How does a small helical protein grip a surface where oily side chains lie among charged and polar ones? This site on ribosomal protein L36 from Cyanobacteriota mixes leucine, phenylalanine and methionine with glutamines, arginines and acidic residues. A binder has to cover the nonpolar parts without stranding the polar groups away from water or a partner.

Target sequence: MRRPSQLTRLIWDFYRENHEELQRLQPLAKCKVYRRWGVLHIQCVSQDMADLMAASQKLLREPISQMRLAQKIKISVKNMTVAVFDVKPDTIIA

Starting minibinder, 64 residues: GPLSEEEFVKIADEIMKKYPSFKKALNEVRKLVDKHAKGFARMVTLAALLRRMRRYYKKLAEAQ

The two are predicted to dock like this:
Amino acid sequence: MRRPSQLTRLIWDFYRENHEELQRLQPLAKCKVYRRWGVLHIQCVSQDMADLMAASQKLLREPISQMRLAQKIKISVKNMTVAVFDVKPDTIIA
Amino acid sequence: GPLSEEEFVKIADEIMKKYPSFKKALNEVRKLVDKHAKGFARMVTLAALLRRMRRYYKKLAEAQ
Repeated sequence: MRRPSQLTRLIWDFYRENHEELQRLQPLAKCKVYRRWGVLHIQCVSQDMADLMAASQKLLREPISQMRLAQKIKISVKNMTVAVFDVKPDTIIA
Repeated sequence: GPLSEEEFVKIADEIMKKYPSFKKALNEVRKLVDKHAKGFARMVTLAALLRRMRRYYKKLAEAQ
């Protein structure tokens, strides 16, 4: 039985006070989440899960950008890439 | 030198009072955390401060 990674817990912790957003990201518990070479990998157990995570890309990007954990997020199933999206750095606006 | 959780919060609160812009305040908080924490502790500290900052600026925006 897999425990959520420290990265998954950081993402959930970011939304700890945002119940709706936290609920939408609960499926991360069933994903292998790790970081390598500036990429956050979300390895999903099924295509349906990967599609759900891809649809939640804005929710995923916000904590990763603000915590500067990665430059890209890659969603995959069985080592096959489903989606890759950039995590834009924050821009300073006076 | 390392800062306690309470010291991080106190300084972050001072930064938020100084900067009405979330983005500007976040840059300063990132500098604070980068200076005083490393590795996993840096990520945990930044996540906790971000949660506090998001609450503060949301309330500030709602009051306007």

Nothing here is measured at the bench: every structure and every outcome is a computed prediction.

The binder meets the target with its second and third helices. Each variant adds mutations to the baseline, the best binder so far, and they carry forward only if it improves on that baseline.

## Variant 1

Are D34S, F40Y and L46A likely to make the binder stickier toward the target?

Prediction: No, likely less sticky. In the starting binder, Asp34 forms a salt bridge with target Arg68, while Phe40 and Leu46 rest against target Gln6 and Met67. The variant cannot be placed reliably, so its contacts are unknown. Removing a charge and shortening a nonpolar side chain may both contribute.

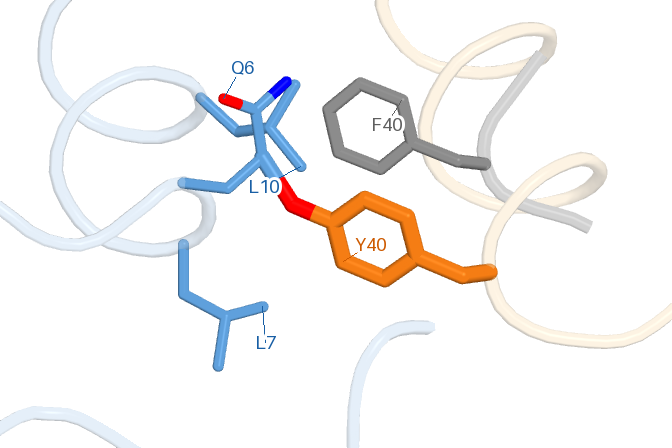
F40Y beside target Gln6, Leu7 and Leu10, with the old side chain gray, the new one orange and target residues blue. Dashes in these pictures mark polar contacts in a single prediction; the text goes by what most predictions agree on, which may be fewer bonds.

## Variant 2

Assume F22L, R30P and F40I are introduced. Is binding predicted to drop?

Prediction: Yes, it is predicted to drop, and no dependable complex emerges. In the baseline, binder Phe22 lies against target Gln66, and binder Arg30 hydrogen-bonds to the target backbone at Ser65 and Gln66 and pairs with target Asp90. Proline can make none of those bonds and tends to disrupt helices, so it is a plausible culprit in helix 2.

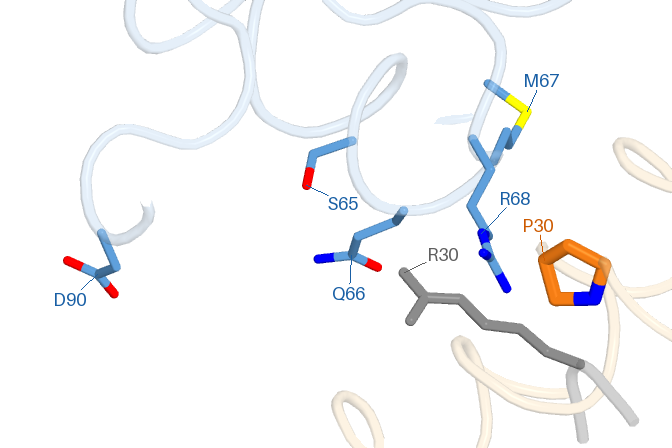
R30P near target Ser65, Gln66, Met67, Arg68 and Asp90.

## Variant 3

Do S21F and F40N compromise predicted binding relative to the baseline?

Prediction: Yes, they compromise it, leaving the binder's placement uncertain. Binder Ser21 sits in a loop with no lasting target contact. Asparagine at position 40 offers less surface to target Gln6 than the original ring, but either mutation could be responsible.

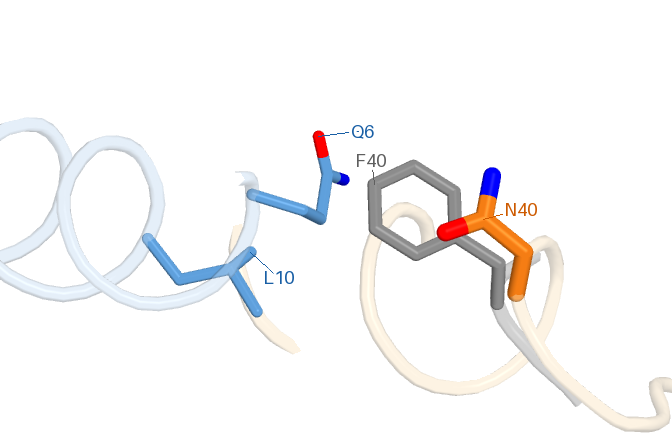
F40N beside target Gln6 and Leu10.

## Variant 4

If a variant with F22L, D34I and R51F were built, would it be expected to beat the baseline at binding?

Prediction: Probably not; it would fall short. The mutations remove the charges behind two salt bridges, from binder Asp34 to target Arg68 and from binder Arg51 to target Asp13. Nonpolar replacements probably suit those partners poorly, though there is no trustworthy structure of the complex to confirm it.

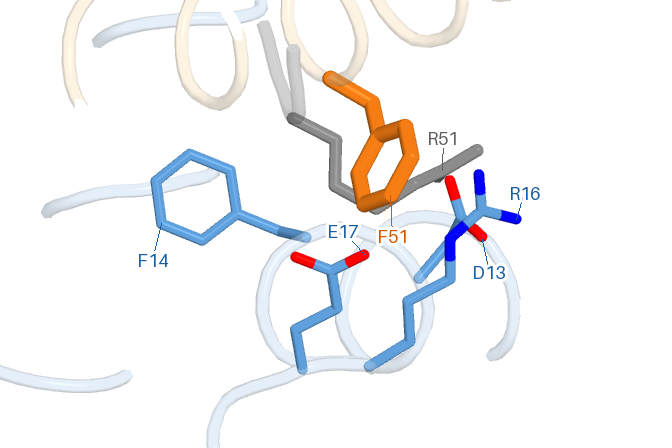
R51F near target Asp13, Phe14, Arg16 and Glu17.

## Variant 5

Are L26K and L46V likely to make the binder stickier?

Prediction: No, likely less sticky, with no well-defined docking position. Binder Leu26 only grazes target Gln66 and Asp90, while binder Leu46 lies against target Met67. Lysine may be hard to accommodate at a formerly nonpolar position, and valine is shorter than leucine and less comfortable in a helix.

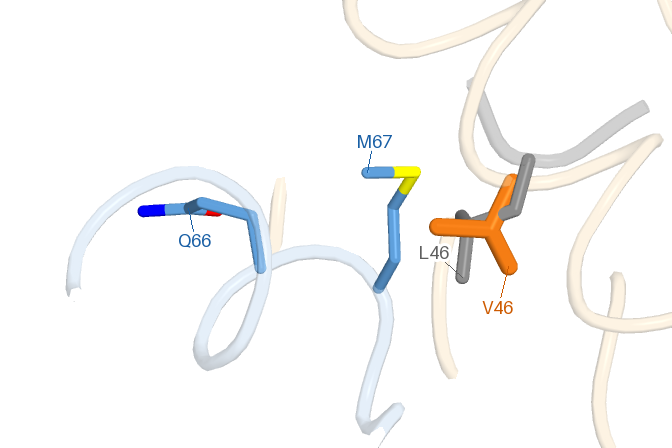
L46V beside target Gln66 and Met67.

## Variant 6

Assume F22Y and F40M are introduced. Is binding predicted to drop?

Prediction: No, it is predicted to rise greatly, and this becomes the baseline. On binder helix 2, Tyr22 keeps a ring against target Gln66, adds a hydrogen bond to it and touches target Ile93. On helix 3, Met40 takes over the contact with target Gln6. Tyrosine's hydroxyl suits a glutamine amide, and flexible methionine may fit better than a rigid ring, but their contributions cannot be separated.

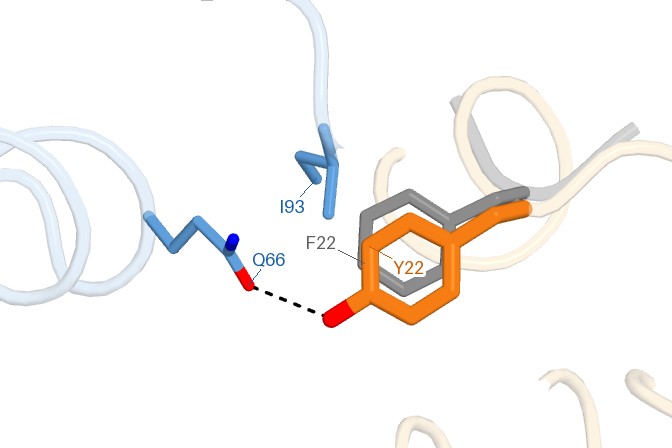
F22Y beside target Gln66 and Ile93.

## Variant 7

Do V9A, K23E and M43D compromise predicted binding?

Prediction: No, they improve it, and all three carry forward. Binder Asp43, on helix 3, still touches target Leu10 and Leu69, as methionine does, and adds a salt bridge with target Arg35. Binder Ala9 and Glu23 make no consistent contact, while Tyr22 now reaches target Ala94. The new charge pair is a plausible explanation, though it is not tested alone.

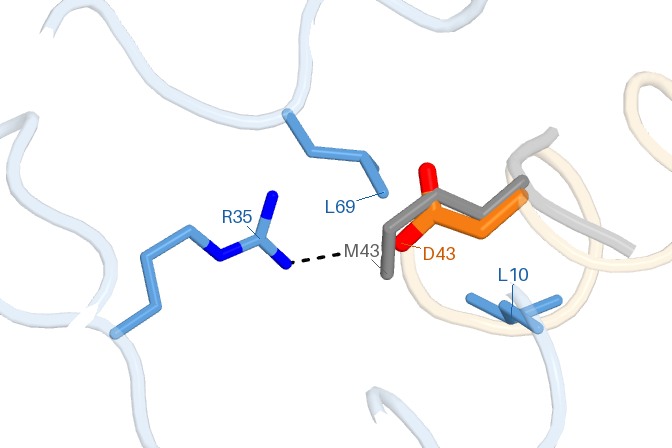
M43D among target Leu10, Arg35 and Leu69.

## Variant 8

Would a variant built with P2K, D13N and K24E be expected to outbind the baseline?

Prediction: Probably not; they would be about even, so the baseline stays. None of these binder positions engages the target steadily before or after, which may be why the charge changes matter little. Binder Arg54 picks up a contact with target Ala94 without evident benefit.

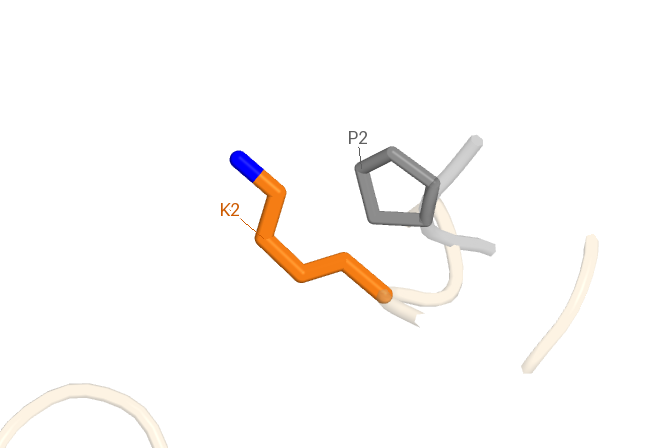
P2K, with no target residue near enough to draw.

## Variant 9

Are R30E, L46F and R54K likely to make the binder stickier?

Prediction: No, likely far less sticky. Binder Glu30 turns a like-charge encounter with target Arg68 into a salt bridge, and Phe46 touches target Met67 and Arg68. However, the binder loses the hydrogen bonds from Arg30 and Arg54 to the target backbone at Gln66 and Phe14. Its Lys54 bonds to target Gln66 instead, and its Tyr22 lets go of that residue. An attractive charge pair apparently cannot pay for this rearrangement.

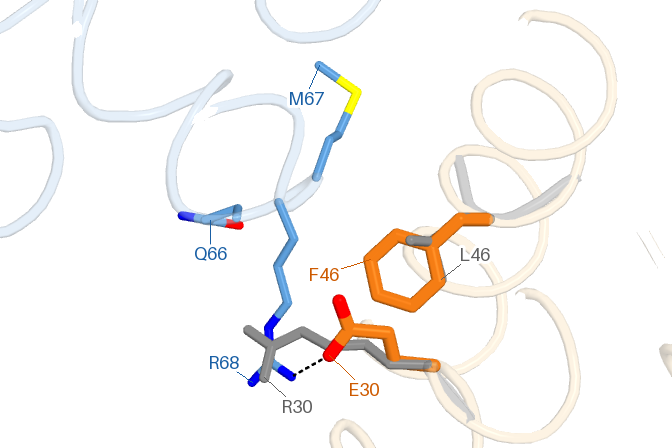
R30E and L46F near target Gln66, Met67 and Arg68, with the old binder overlaid on the new pose.

## Variant 10

Assume Y22T, L26W and A47H are introduced. Is binding predicted to drop?

Prediction: Yes, steeply, and the binder finds no convincing position. Threonine is probably too short to reproduce the contacts of binder Tyr22 with target Gln66, Ile92 and Ala94. The other mutations may crowd the interface, since binder Leu26 already meets target Gln66 and Ala47 brushes target Leu10, Asp13 and Met67.

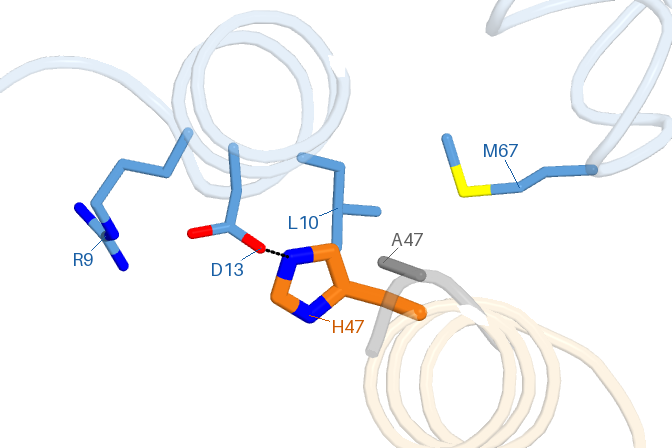
A47H near target Arg9, Leu10, Asp13 and Met67.

## Variant 11

Do Y22R and L26G compromise predicted binding?

Prediction: Yes, they compromise it. Binder Arg22 finds a salt bridge with target Glu62, but both mutated positions give up their packing against target Gln66, and binder Asp43 slips off target Leu69. That lost cover, perhaps with glycine loosening helix 2, seems to outweigh the bridge and some added contacts from binder Arg51.

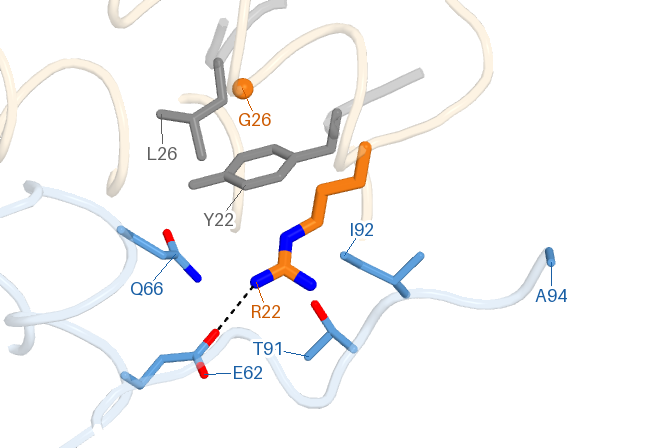
Y22R and L26G near target Glu62, Gln66, Ile92 and Ala94.

## Variant 12

If the M40Q, R54Y variant were built, would it be expected to beat the baseline at binding?

Prediction: Probably not; it would fall far short. Binder Gln40 still touches target Gln6. Binder Tyr54 stays against target Phe14, but trades arginine's hydrogen bonds to that residue's backbone and to target Asn18 for one to target Gln66. As in variant 9, the lost backbone bond is a suspect: arginine's long reach and several donors suit a carbonyl oxygen.

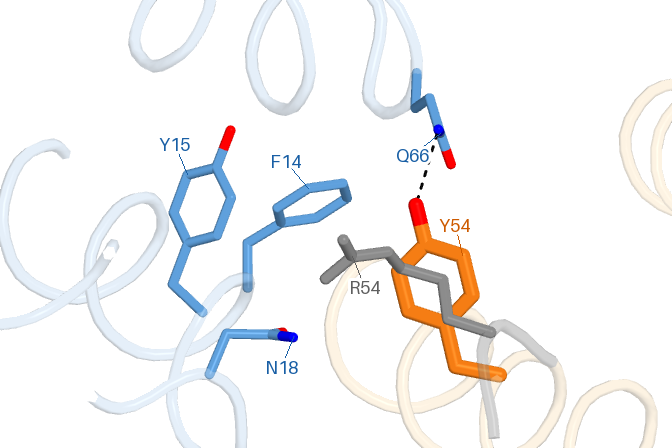
R54Y near target Phe14, Tyr15, Asn18 and Gln66.

## Variant 13

Are Y22Q, M40I and A47T likely to make the binder stickier?

Prediction: No, likely about unchanged, and the baseline stays. Binder Gln22 loses the tyrosine's contacts, and Ile40 only skims target Gln6. Meanwhile binder Thr47 settles against target Asp13 and Phe14, and binder Arg51 gains contacts with the same pair. Gains on helix 3 may offset the losses, so tyrosine at position 22 is not indispensable in every setting.

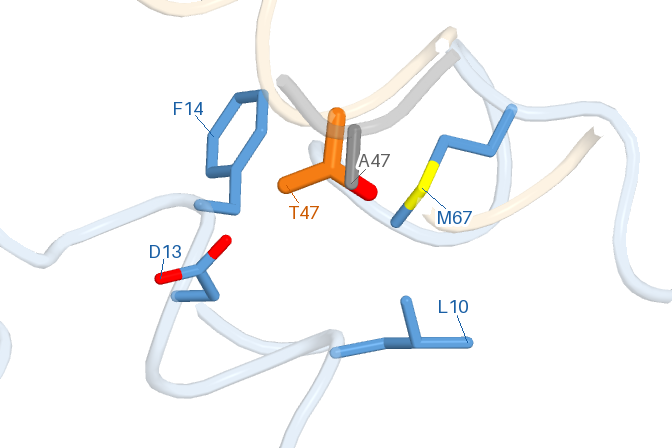
A47T among target Leu10, Asp13, Phe14 and Met67.

## Variant 14

Assume A47R and R51M are introduced. Is binding predicted to drop?

Prediction: Yes, it is predicted to drop sharply. Binder Arg47 presses against target Leu10, Asp13 and Met67 but brings its positive charge near target Arg16. Binder Met51 touches target Phe14 and Glu17 and cannot keep the salt bridge to target Asp13. Moving the arginine one helical turn seems to keep the repulsion while losing the attraction.

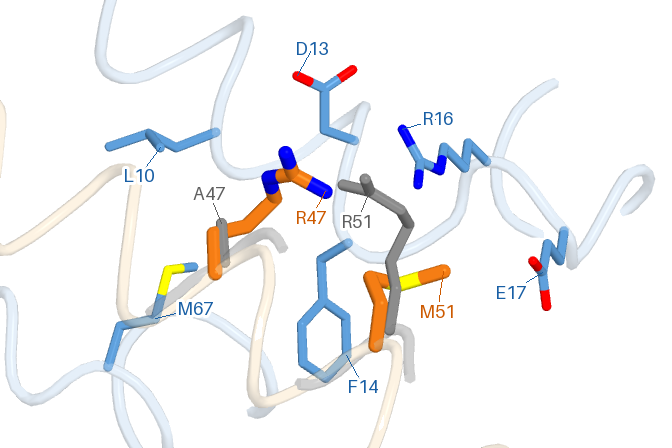
A47R and R51M near target Leu10, Asp13, Phe14, Arg16, Glu17 and Met67.

## Variant 15

Do Y22K, L46Y and R54F compromise predicted binding?

Prediction: Yes, severely, and the complex is too uncertain to read contacts from. Binder Phe54 cannot donate arginine's hydrogen bond to the backbone of target Phe14. The binder also loses the ring beside target Gln66 and gains bulk beside target Met67, so the damage may be shared.

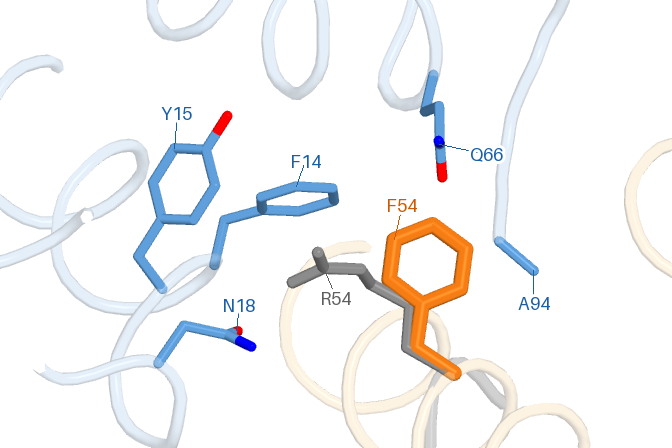
R54F near target Phe14, Asn18, Gln66 and Ala94, with the variant overlaid on the earlier design's pose.

## Variant 16

Would a variant built with Y22N, R55M and Y57H be expected to outbind the baseline?

Prediction: Probably not; it would trail by a wide margin. Binder Asn22 and His57 have no stable hold on the target. Binder Met55 touches target Glu17 without arginine's salt bridge, and Arg51 loses its packing against target Asp13. Unlike in variant 13, little appears to compensate for the missing Tyr22.

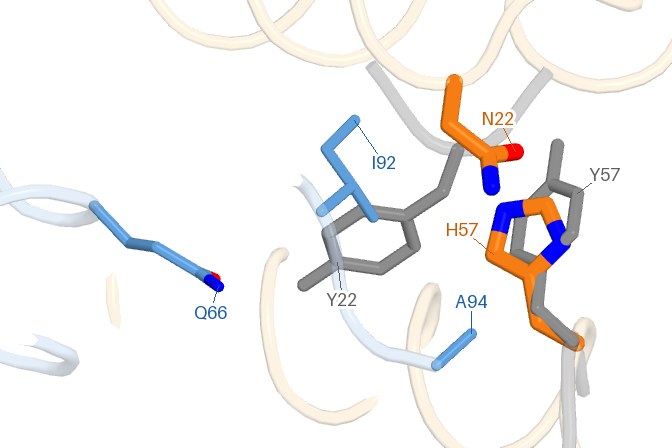
Y22N and Y57H near target Gln66, Ile92 and Ala94.

## Variant 17

Are Y22M, M40H and R55Y likely to make the binder stickier?

Prediction: No, likely less sticky. Binder His40 adds a hydrogen bond to target Gln6, but Met22 hardly reaches target Gln66, and Tyr55 forfeits the salt bridge to target Glu17. The new bond seems too little to replace the lost packing and charge pairing.

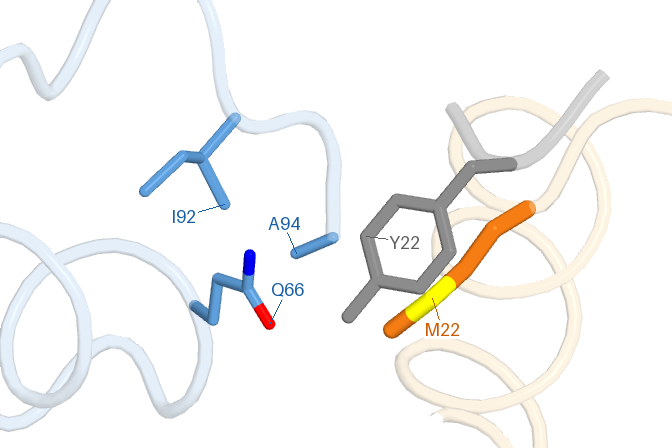
Y22M near target Gln66, Ile92 and Ala94.

## Variant 18

Assume R30N, M40L and R55N are introduced. Is binding predicted to drop?

Prediction: Yes, it is predicted to drop. Binder Asn30 keeps the hydrogen bond to the backbone of target Gln66, and Leu40 still meets target Gln6. Binder Asn55 replaces the salt bridge to target Glu17 with a hydrogen bond. That lost charge may matter, as may the binder's reduced packing against target Leu69 and Ala94.

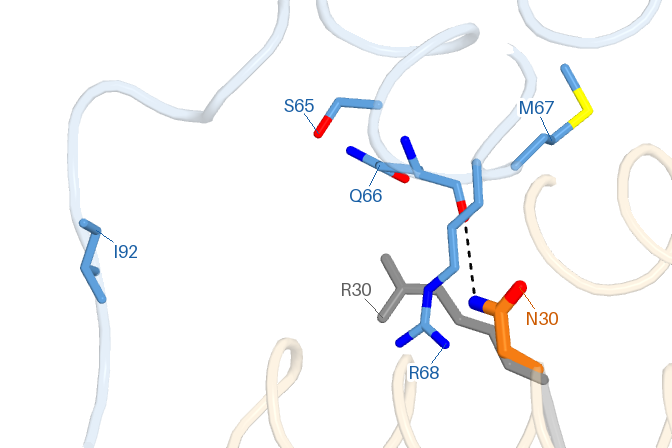
R30N near target Ser65, Gln66, Met67 and Arg68.

## Variant 19

Do the binder mutations D13N, M53L and E62A compromise predicted binding?

Prediction: No, they improve it, and all three are kept. None of these positions touches the target consistently, before or after. Elsewhere, binder Tyr22 gains target Ile93, and binder Arg54 and Lys58 reach target Ala94, although Arg54 loses its bond to target Asn18. The effect may be indirect; the contacts do not show how it arises.

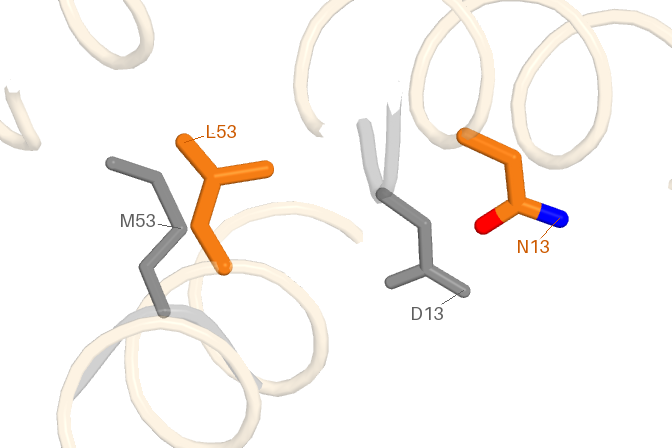
D13N and M53L, with no target residue near enough to draw.

## The resulting design

Variant 19 is the best design overall and is predicted to bind far better than the start, with a confidently modelled interface. It carries F22Y and F40M from variant 6, V9A, K23E and M43D from variant 7, and its own D13N, M53L and E62A.

Final sequence: GPLSEEEFAKIANEIMKKYPSYEKALNEVRKLVDKHAKGMARDVTLAALLRRLRRYYKKLAAAQ

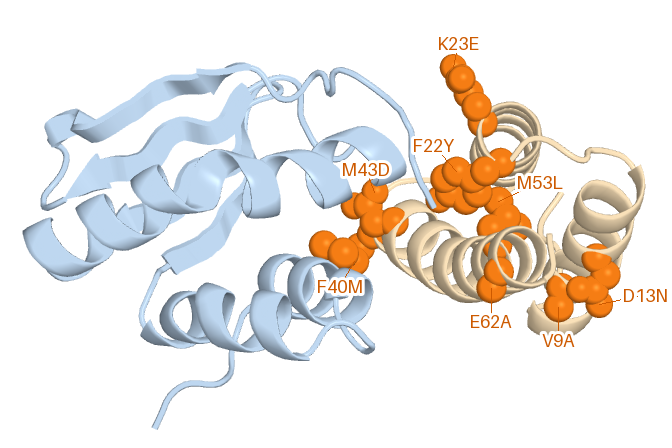
The final complex, with the target pale blue, the binder pale orange and side chains that differ from the start as orange spheres.

## What does this target want from a binder?

Because the mutations come in groups, preferences at single positions are inferences. On binder helix 2, the predictions favor surrounding target Gln66: a ring that can also hydrogen-bond at position 22, as tyrosine does, leucine at 26, and arginine at 30 reaching the target backbone.

On helix 3, they favor methionine at 40 beside target Gln6, an acidic side chain at 43 facing target Arg35, and leucines at 46 and 50 against target Met67 and Phe14, respectively. Position 47 suits a small residue such as alanine or threonine. Arginines at 51 and 55 pair with target Asp13 and Glu17, and arginine at 54 bonds to the backbone of target Phe14. Every variant that replaces Arg54 fares far worse.

The predictions argue against proline or glycine in the contact face of helix 2, bulk at 47, resizing Leu46, and neutralizing the arginines that face target acids. They also discourage gaining a salt bridge at the expense of existing packing and backbone hydrogen bonds, and favor polar contacts added while that packing stays in place.